Scientist: The target is a hydrogenase maturation protease from Synergistales, possibly a single domain: MKVFVLGYGNVSRQDDGAGHLLAGLVARIIKSSGAEVRLWRGHQLVPEVLLEVQGYQMLFFCDASLKSYPEGFLFEKVIPKDMKAEGLNMHTFGPANVLSLAEQLVGQAPEGWLISVTGESFDFSYRITPECKARIKKAARVFRTFWNNLSCGL

The starting minibinder is: RDPALDRLLEQVRDSGLSRADKAEFARQIVYVAARLNGYDEIRFSVSPDGSFNYSFSRSSDLD

Here is the predicted structure of the unmutated complex.
């Protein structure tokens, strides 16, 4: 199984950089299990990402969110979103759009999961807040359990 | 040429994006479609009425 991990966000905006740190932890967990993994980092998701993910069966999208999730993070399977119904917007191009673009241009989408952590602060800073670091660590622990269960069933 | 690509471009054209943002997003999608089909270059333009024009090419074919 080939796995692709995407960490994105503006690292100069404090907790908006959380996706980069989380993606690094997720990729290390996958690699230590013996699976093939590629780590991608960027400022934001763009259509060209579809070229990078070709040949990979599983995608993990890692970012930060303004939403206050009850657990401090969201971990869910991504449902491809029909771009025709919702319209396109530079600020709304996200994981569901990547999968929808894959379905439309390639004919199939890989399995995708979103791991999104609640950011505490988005000020101009390269430092992730202690609150957000705790949420990242919690999300990584939940991911490890998820991945161990998936890998064990292989 | 590519019905799936043309449908995507219609969605971009009909979006609420600015004219400049529509052009850039459409160009990115056309480029991705070209690369997926084994081409490495595109021609892309926007007509005065806002419609998108594109073609795929290879750099070796531009002599």
């Amino acid at each position: 199984m080939k796995v692709f991990v995407l960490g994105y966000g503006n690292v100069s905006r404090q907790d908006d950089g959380a996706g980069h740190l989380l993606a690094g932890l997720v990729a290390r967990i996958i690699k230590s299990s013996g699976a093939e993994v590629r780590l991608w980092r960027g400022h934001q998701l763009v259509p060209e990402v579809l070229l990078e993910v070709q040949g990979y069966q599983m995608l993990f999208f890692c970012d930060a969110s303004l939403k206050s999730y009850p657990e401090g993070f969201l971990f869910e399977k991504v449902i491809p979103k029909d771009m025709k119904a919702e319209g396109l917007n530079m600020h709304t191009f996200g994981p569901a759009n990547v999968l929808s673009l894959a379905e439309q241009l390639v004919g199939q989408a890989p399995e995708g999961w979103l791991i999104s952590v609640t950011g505490e602060s988005f000020d101009f800073s390269y430092r992730i807040t202690p609150e957000c670091k705790a949420r990242i660590k919690k999300a990584a622990r939940v991911f490890r359990t998820f991945w161990n269960n998936l890998s064990c069933g292989l | 040429r590519d019905p799936a690509l043309d449908r995507l471009l219609e969605q971009v054209r009909d979006s609420g994006l600015s004219r400049a943002d529509k052009a850039e997003f459409a160009r990115q999608i056309v480029y991705v479609a070209a690369r997926l089909n084994g081409y490495d270059e595109i021609r892309f333009s926007v007509s005065p009425d806002g419609s998108f024009n594109y073609s795929f090419s290879r750099s070796s074919d531009l002599d």

All structures and binding outcomes here are computed, not measured.

Binder Leu8, in helix 1, rests against target Met83, Leu101 and Leu105. What is the impact of L8Y on binding strength?

Colleague: Predicted binding strength decreases, so the starting design remains the incumbent. Tyrosine keeps target Met83 and Leu101 but trades Leu105 for Gln104. Its polar-tipped ring probably suits this hydrophobic patch less well.

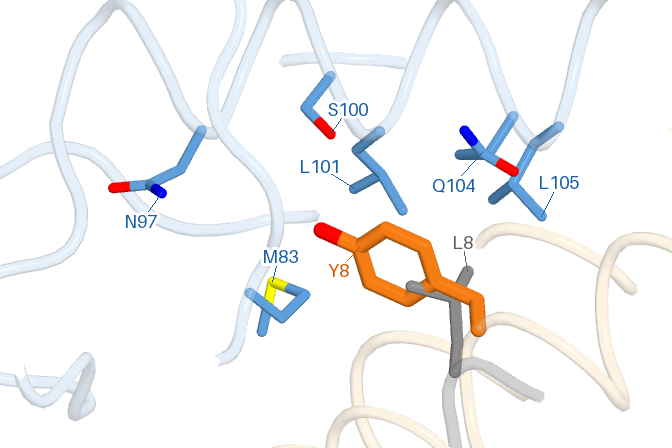
L8Y near target Met83, Leu101, Gln104 and Leu105, with the old side chain gray, the new orange and target residues blue. Here and below, any dashes link polar atoms that lie close in one sampled model; the description keeps to bonds found in a majority of the models.

Scientist: Does F25M+Q28R+L36A+S45D gain or lose affinity? In binder helix 2, Phe25 touches target Pro47, Leu88, Met90 and Phe93; Gln28 touches Pro47 and Glu48; Leu36 touches Leu51, Gln54 and Leu105. Binder Ser45, on a strand, makes no lasting contact.

Colleague: It is predicted to lose affinity. Met25 swaps target Leu88 for Met83, Arg28 forms a salt bridge with target Glu48, Ala36 only grazes the surface, and Asp45 stays clear. Lost hydrophobic bulk may outweigh the new charge pair.

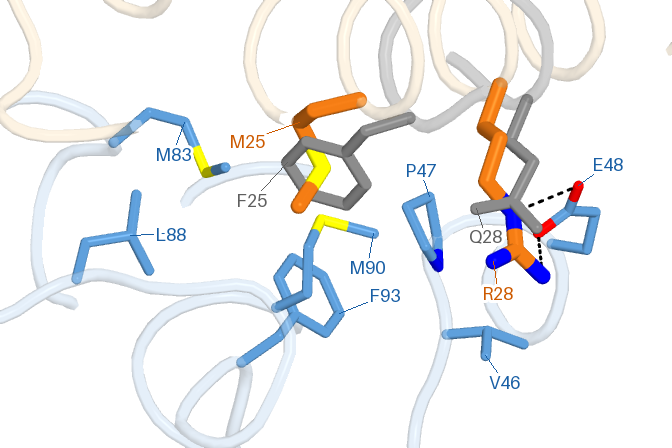
F25M+Q28R beside target Pro47, Glu48, Met90 and Phe93.

Scientist: What would you expect from L8H+V12L+Y31H+L36M? Binder Leu8 and Leu36 share target Leu105, Tyr31 brushes target Glu48, and Val12 has no consistent partner.

Colleague: I expect much weaker binding. The complex cannot be modelled reliably, so its contacts are unknown. Polar histidine in Leu8's hydrophobic site is one suspect.

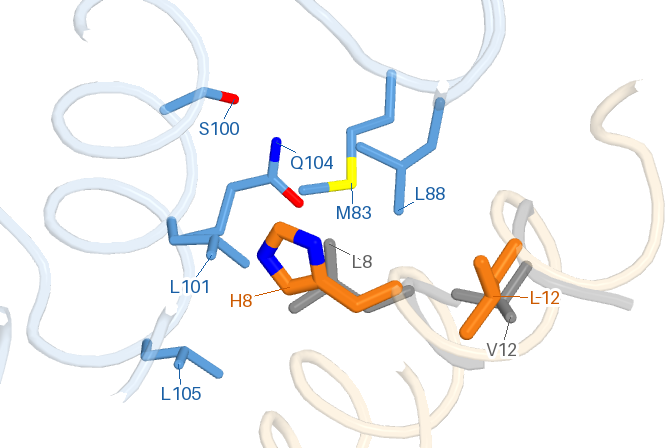
L8H+V12L near target Met83, Leu88, Leu101 and Leu105.

Scientist: Binder Gln11, in helix 1, lies against target Lys84. Explain what Q11V does.

Colleague: It enhances predicted binding and becomes the incumbent. Valine contacts Met83, Lys84 and Ala85 in a target loop. Binder Ser15 gains target Ala85 and Leu88, while binder Leu17 loses Asn89. A compact nonpolar side chain seems to settle more closely against this loop.

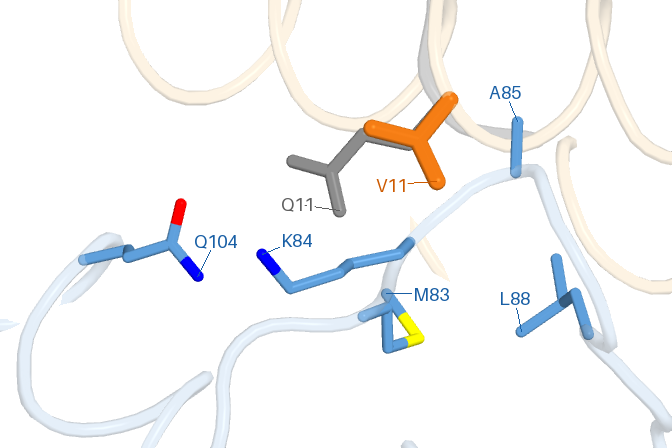
Q11V beside target Met83, Lys84 and Ala85.

Scientist: With Val11 carried forward, binder Phe25 touches target Pro47, Met83, Leu88, Met90 and Phe93. Does F25L favour or disfavour binding?

Colleague: It disfavours modelled binding and is dropped. Leucine loses target Met83 and Phe93, and binder Val11 loses Ala85. The broad aromatic ring probably spans this hydrophobic site better.

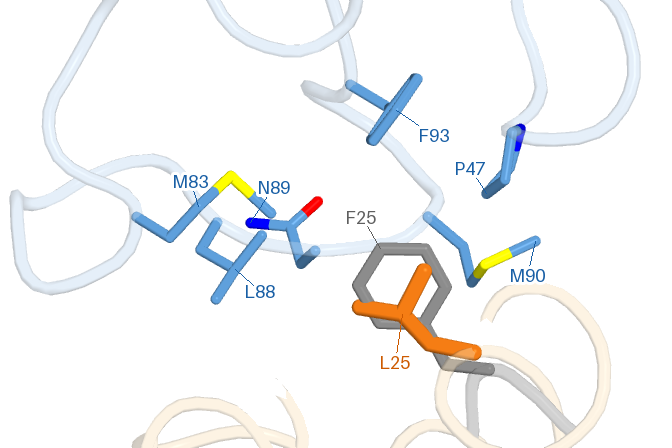
F25L among target Pro47, Met83, Leu88, Met90 and Phe93.

Scientist: Would I regret ordering L5F+L8M+L17I+I29V? Binder Leu5 grazes target Leu105, Leu8 meets target Leu101, Gln104 and Leu105, loop residue Leu17 meets target Leu88, and Ile29 meets target Pro47.

Colleague: Probably, as predicted binding gets far worse. Met8 adds target Met83, Ile17 shifts from target Leu88 to Asn89, and the others keep their partners. These modest changes don't explain so large a loss.

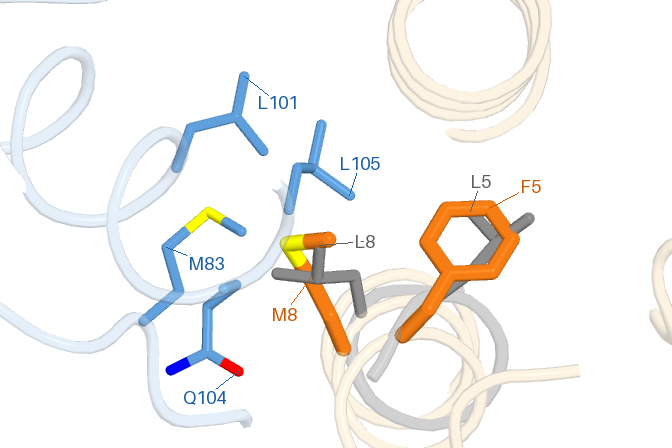
L5F+L8M near target Met83, Leu101, Gln104 and Leu105.

Scientist: Identify the impact of V11K+F25Y+V32A+R35Y. Binder Val11 holds the target's Met83 loop and Phe25 its hydrophobic site. In helix 2, Val32 touches target Pro47, Glu48, Leu50 and Leu51, and Arg35 shares Leu51.

Colleague: Computed binding strength decreases sharply, with no trustworthy bound arrangement. Adding charge and a hydroxyl at nonpolar contacts could hurt, as could shrinking Val32, but the effects cannot be separated.

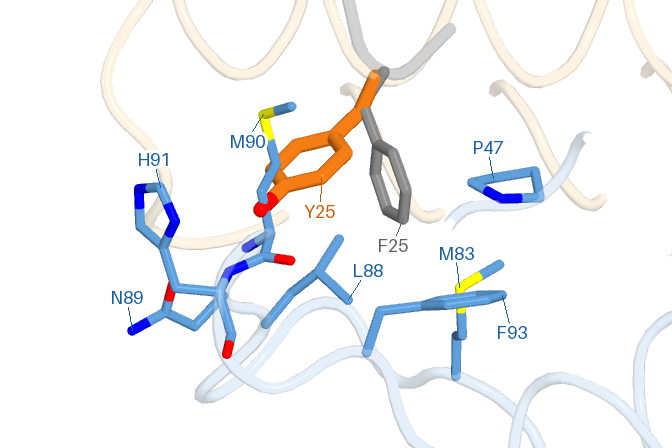
F25Y overlaid on the earlier design's pose, near target Pro47, Met90 and Phe93.

Scientist: Is E24D+Q28R+I29L+S57I likely to gain or lose affinity? Binder Glu24 touches target Met90, Gln28 touches target Pro47 and Glu48, and Ile29 shares Pro47. Binder Ser57, on a strand, has no stable contact.

Colleague: It is predicted to gain affinity, and all four substitutions join the incumbent. Arg28 forms a salt bridge with target Glu48, Leu29 adds target Leu101, and binder Tyr31 gains Leu51. Binder Asp24 and Asp21 lose target Met90, and Ile57 stays clear. The charge pair and leucine's added reach are plausible causes, though neither is isolated.

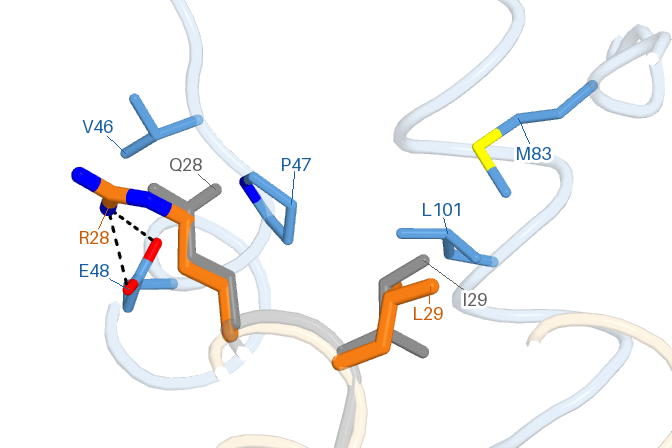
Q28R+I29L beside target Pro47, Glu48 and Leu101.

Scientist: What would you expect from L8Q+V12I+L29Q+L36F? Binder Leu8 and Leu29 share target Leu101, Val12 grazes target Leu88, and Leu36 covers target Leu50, Leu51, Gln54, Leu105 and Val106.

Colleague: Binding is expected to weaken greatly. Gln8 hydrogen-bonds to target Gln104, but it and Phe36 both lose target Leu105. Ile12 and Gln29 keep their positions' contacts. Pressing polar amides against target Leu101 is probably costly.

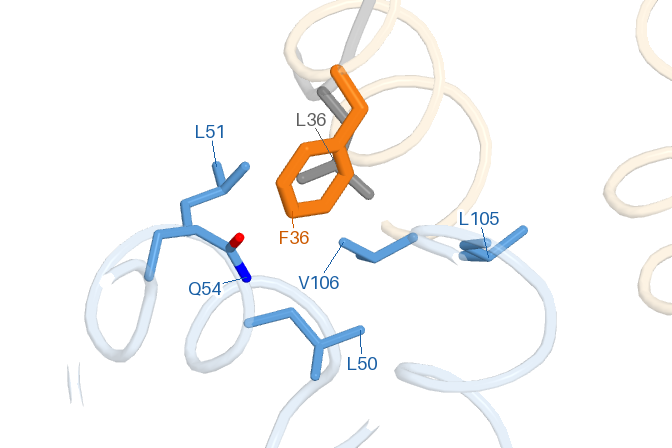
L36F among target Leu50, Leu51, Gln54, Leu105 and Val106.

Scientist: Explain what L5I+S15D+Y31F+R35M does. Binder Leu5 skims target Leu105, loop residue Ser15 meets target Ala85 and Leu88, and binder Tyr31 and Arg35 lean on target Leu51.

Colleague: It severely impairs predicted binding, leaving the binder's placement uncertain. Aspartate's charge beside nonpolar target Ala85 and Leu88 may contribute.

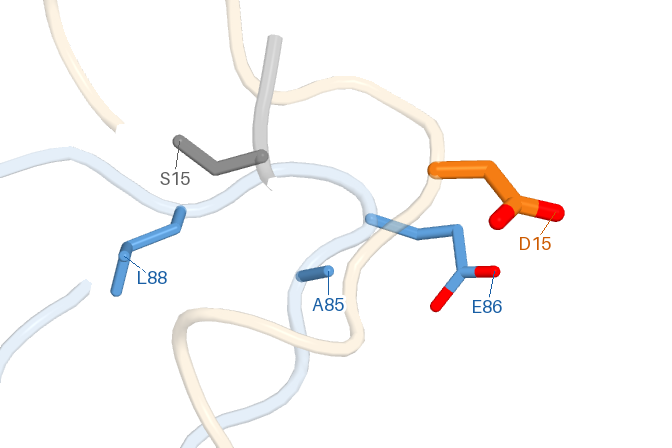
S15D overlaid on the earlier design's pose, near target Ala85, Glu86 and Leu88.

Scientist: Does L8G+D14E+R28Y+L29F favour binding or disfavour it? Binder Leu8 and Leu29 rest on target Leu101, Asp14 brushes target Ala85, and Arg28 pairs with target Glu48.

Colleague: It strongly disfavours computed binding, and no dependable complex emerges. Glycine removes a hydrophobic side chain and may loosen helix 1, while tyrosine cannot supply the salt bridge. Either could matter.

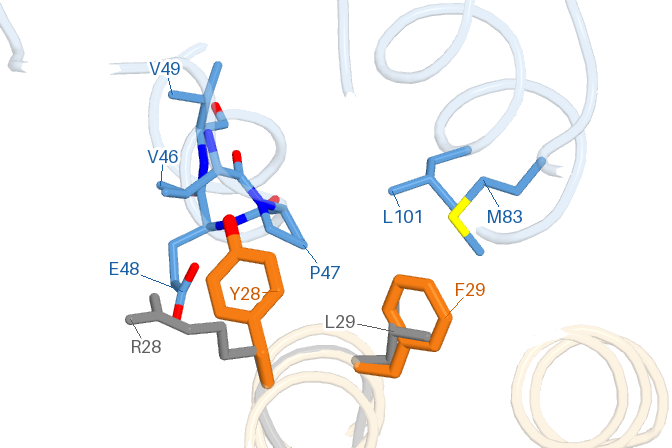
R28Y+L29F overlaid on the earlier design's pose, near target Pro47, Glu48 and Leu101.

Scientist: Binder Asn37, in helix 2, has no persistent target contact. Is N37R something I'd regret ordering?

Colleague: Not really; predicted binding is about unchanged, and the incumbent keeps Asn37. Arginine hydrogen-bonds to the backbone of target Leu105, and binder Val11 trades target Ala85 for Leu88. A peripheral hydrogen bond may do little more than replace one to water.

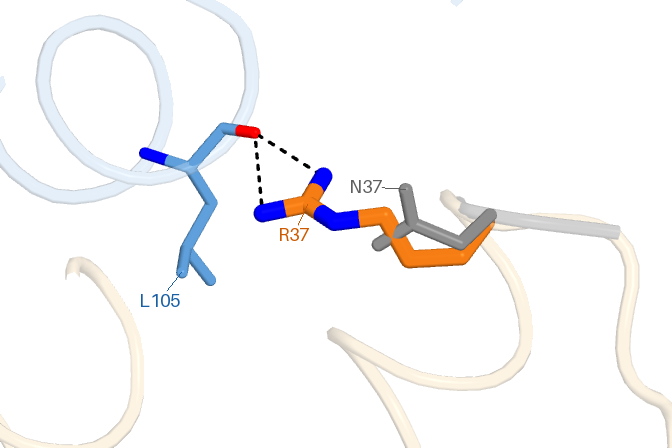
N37R beside target Leu105.

Scientist: What is the impact of F25L on this incumbent? Binder Phe25 still touches target Pro47, Met83, Leu88, Met90 and Phe93.

Colleague: Modelled binding strength decreases again. Leucine retains only target Leu88 and Met90. Binder Val11 loses target Met83, and binder Ser15 and Leu17 lose target Leu88, suggesting that the ring also helps seat its neighbours.

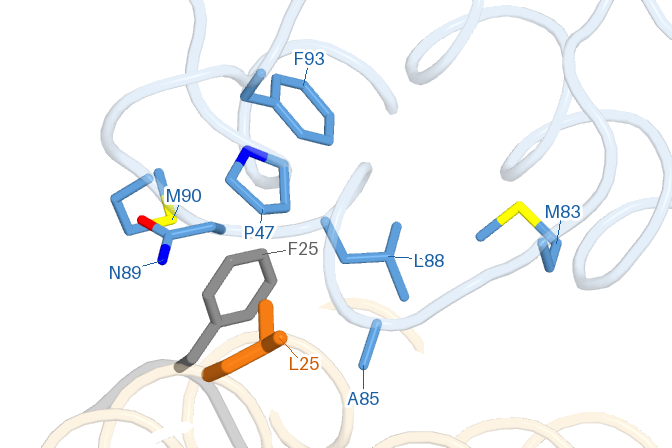
F25L near target Pro47, Met83, Leu88 and Phe93.

Scientist: Binder Val11 sits against target Met83, Lys84 and Ala85. Assess whether V11Y gains or loses affinity.

Colleague: It is predicted to lose a great deal, with no reliable binding geometry. Tyrosine may be too bulky to lie against this loop.

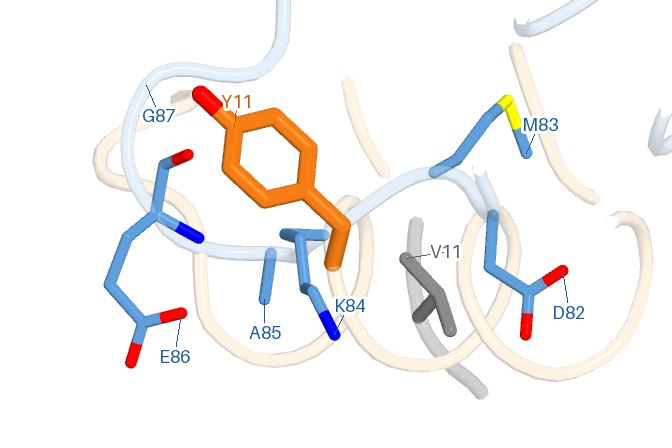
V11Y overlaid on the earlier design's pose, near target Met83, Lys84 and Ala85.

Scientist: And what would you expect from V11Q, which restores the starting residue against that same target loop?

Colleague: Much weaker predicted binding, and the binder cannot be placed with confidence. That fits a preference for a compact nonpolar residue. Glutamine does make contact in the starting design, so the later substitutions may increase reliance on valine.

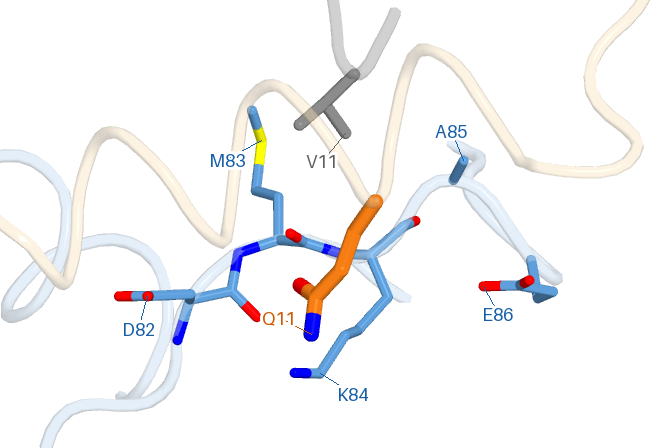
V11Q overlaid on the earlier design's pose, near target Met83, Lys84 and Ala85.

Scientist: Explain what L8F+S15N+R28D+L29M does. Binder Leu8 touches target Met83, Leu101, Gln104 and Leu105; Ser15 touches target Ala85 and Leu88; Arg28 pairs with target Glu48; Leu29 touches target Pro47 and Leu101.

Colleague: It greatly impairs computed binding, leaving no credible contacts to inspect. Asp28 could repel target Glu48 and Phe8 could crowd its site, though neither is examined alone.

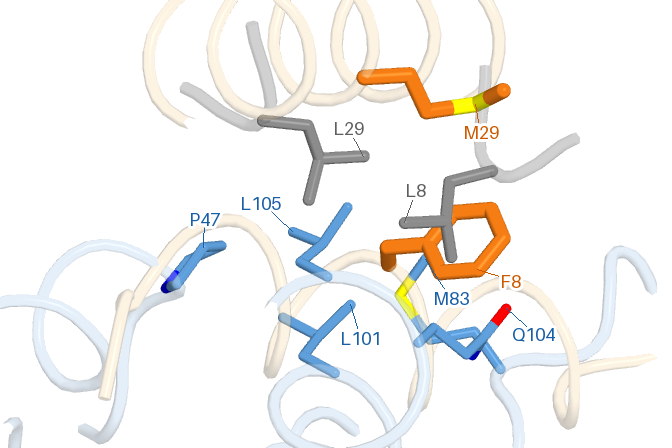
L8F+L29M overlaid on the earlier design's pose, near target Pro47, Met83, Leu101 and Leu105.

Scientist: Which design is best overall?

Colleague: The incumbent, carrying Q11V+E24D+Q28R+I29L+S57I. It is predicted to bind far better than the start, with a confidently modelled interface: RDPALDRLLEVVRDSGLSRADKADFARRLVYVAARLNGYDEIRFSVSPDGSFNYSFIRSSDLD

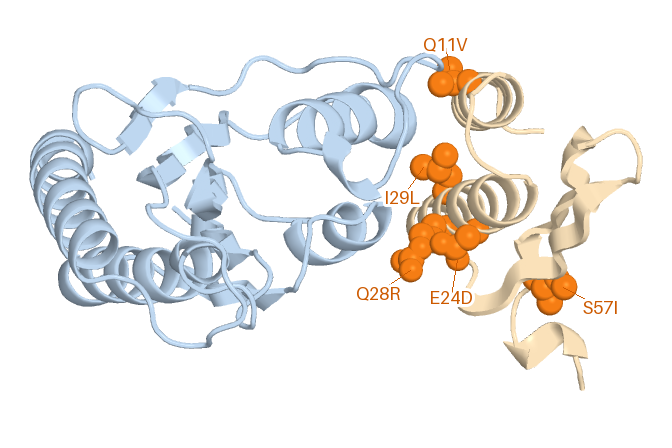
The final complex, with the target pale blue, the binder pale orange and side chains that differ from the start as orange spheres.

Scientist: What does this target want from a binder?

Colleague: The predictions favour a closely fitted, mostly hydrophobic face across two helices. On binder helix 1, that means Leu8 against target Met83, Leu101 and Leu105, and compact Val11 against the Met83 to Ala85 loop, followed by binder Ser15 and Leu17 on target Leu88. On helix 2, they favour aromatic Phe25 in the site formed by target Pro47, Met83, Leu88, Met90 and Phe93. Aliphatic binder Leu29, Val32 and Leu36 cover the target helices around Pro47, Leu51, Leu101 and Leu105, while positive Arg28 pairs with target Glu48.

Single substitutions support the choices at binder positions 8, 11 and 25; the rest depend on contacts and combined changes. The predictions argue against tyrosine at 8, tyrosine or glutamine at 11 and leucine at 25. More tentatively, they discourage polar groups within the hydrophobic face, trimming its side chains to alanine or glycine, and negative charge opposite target Glu48.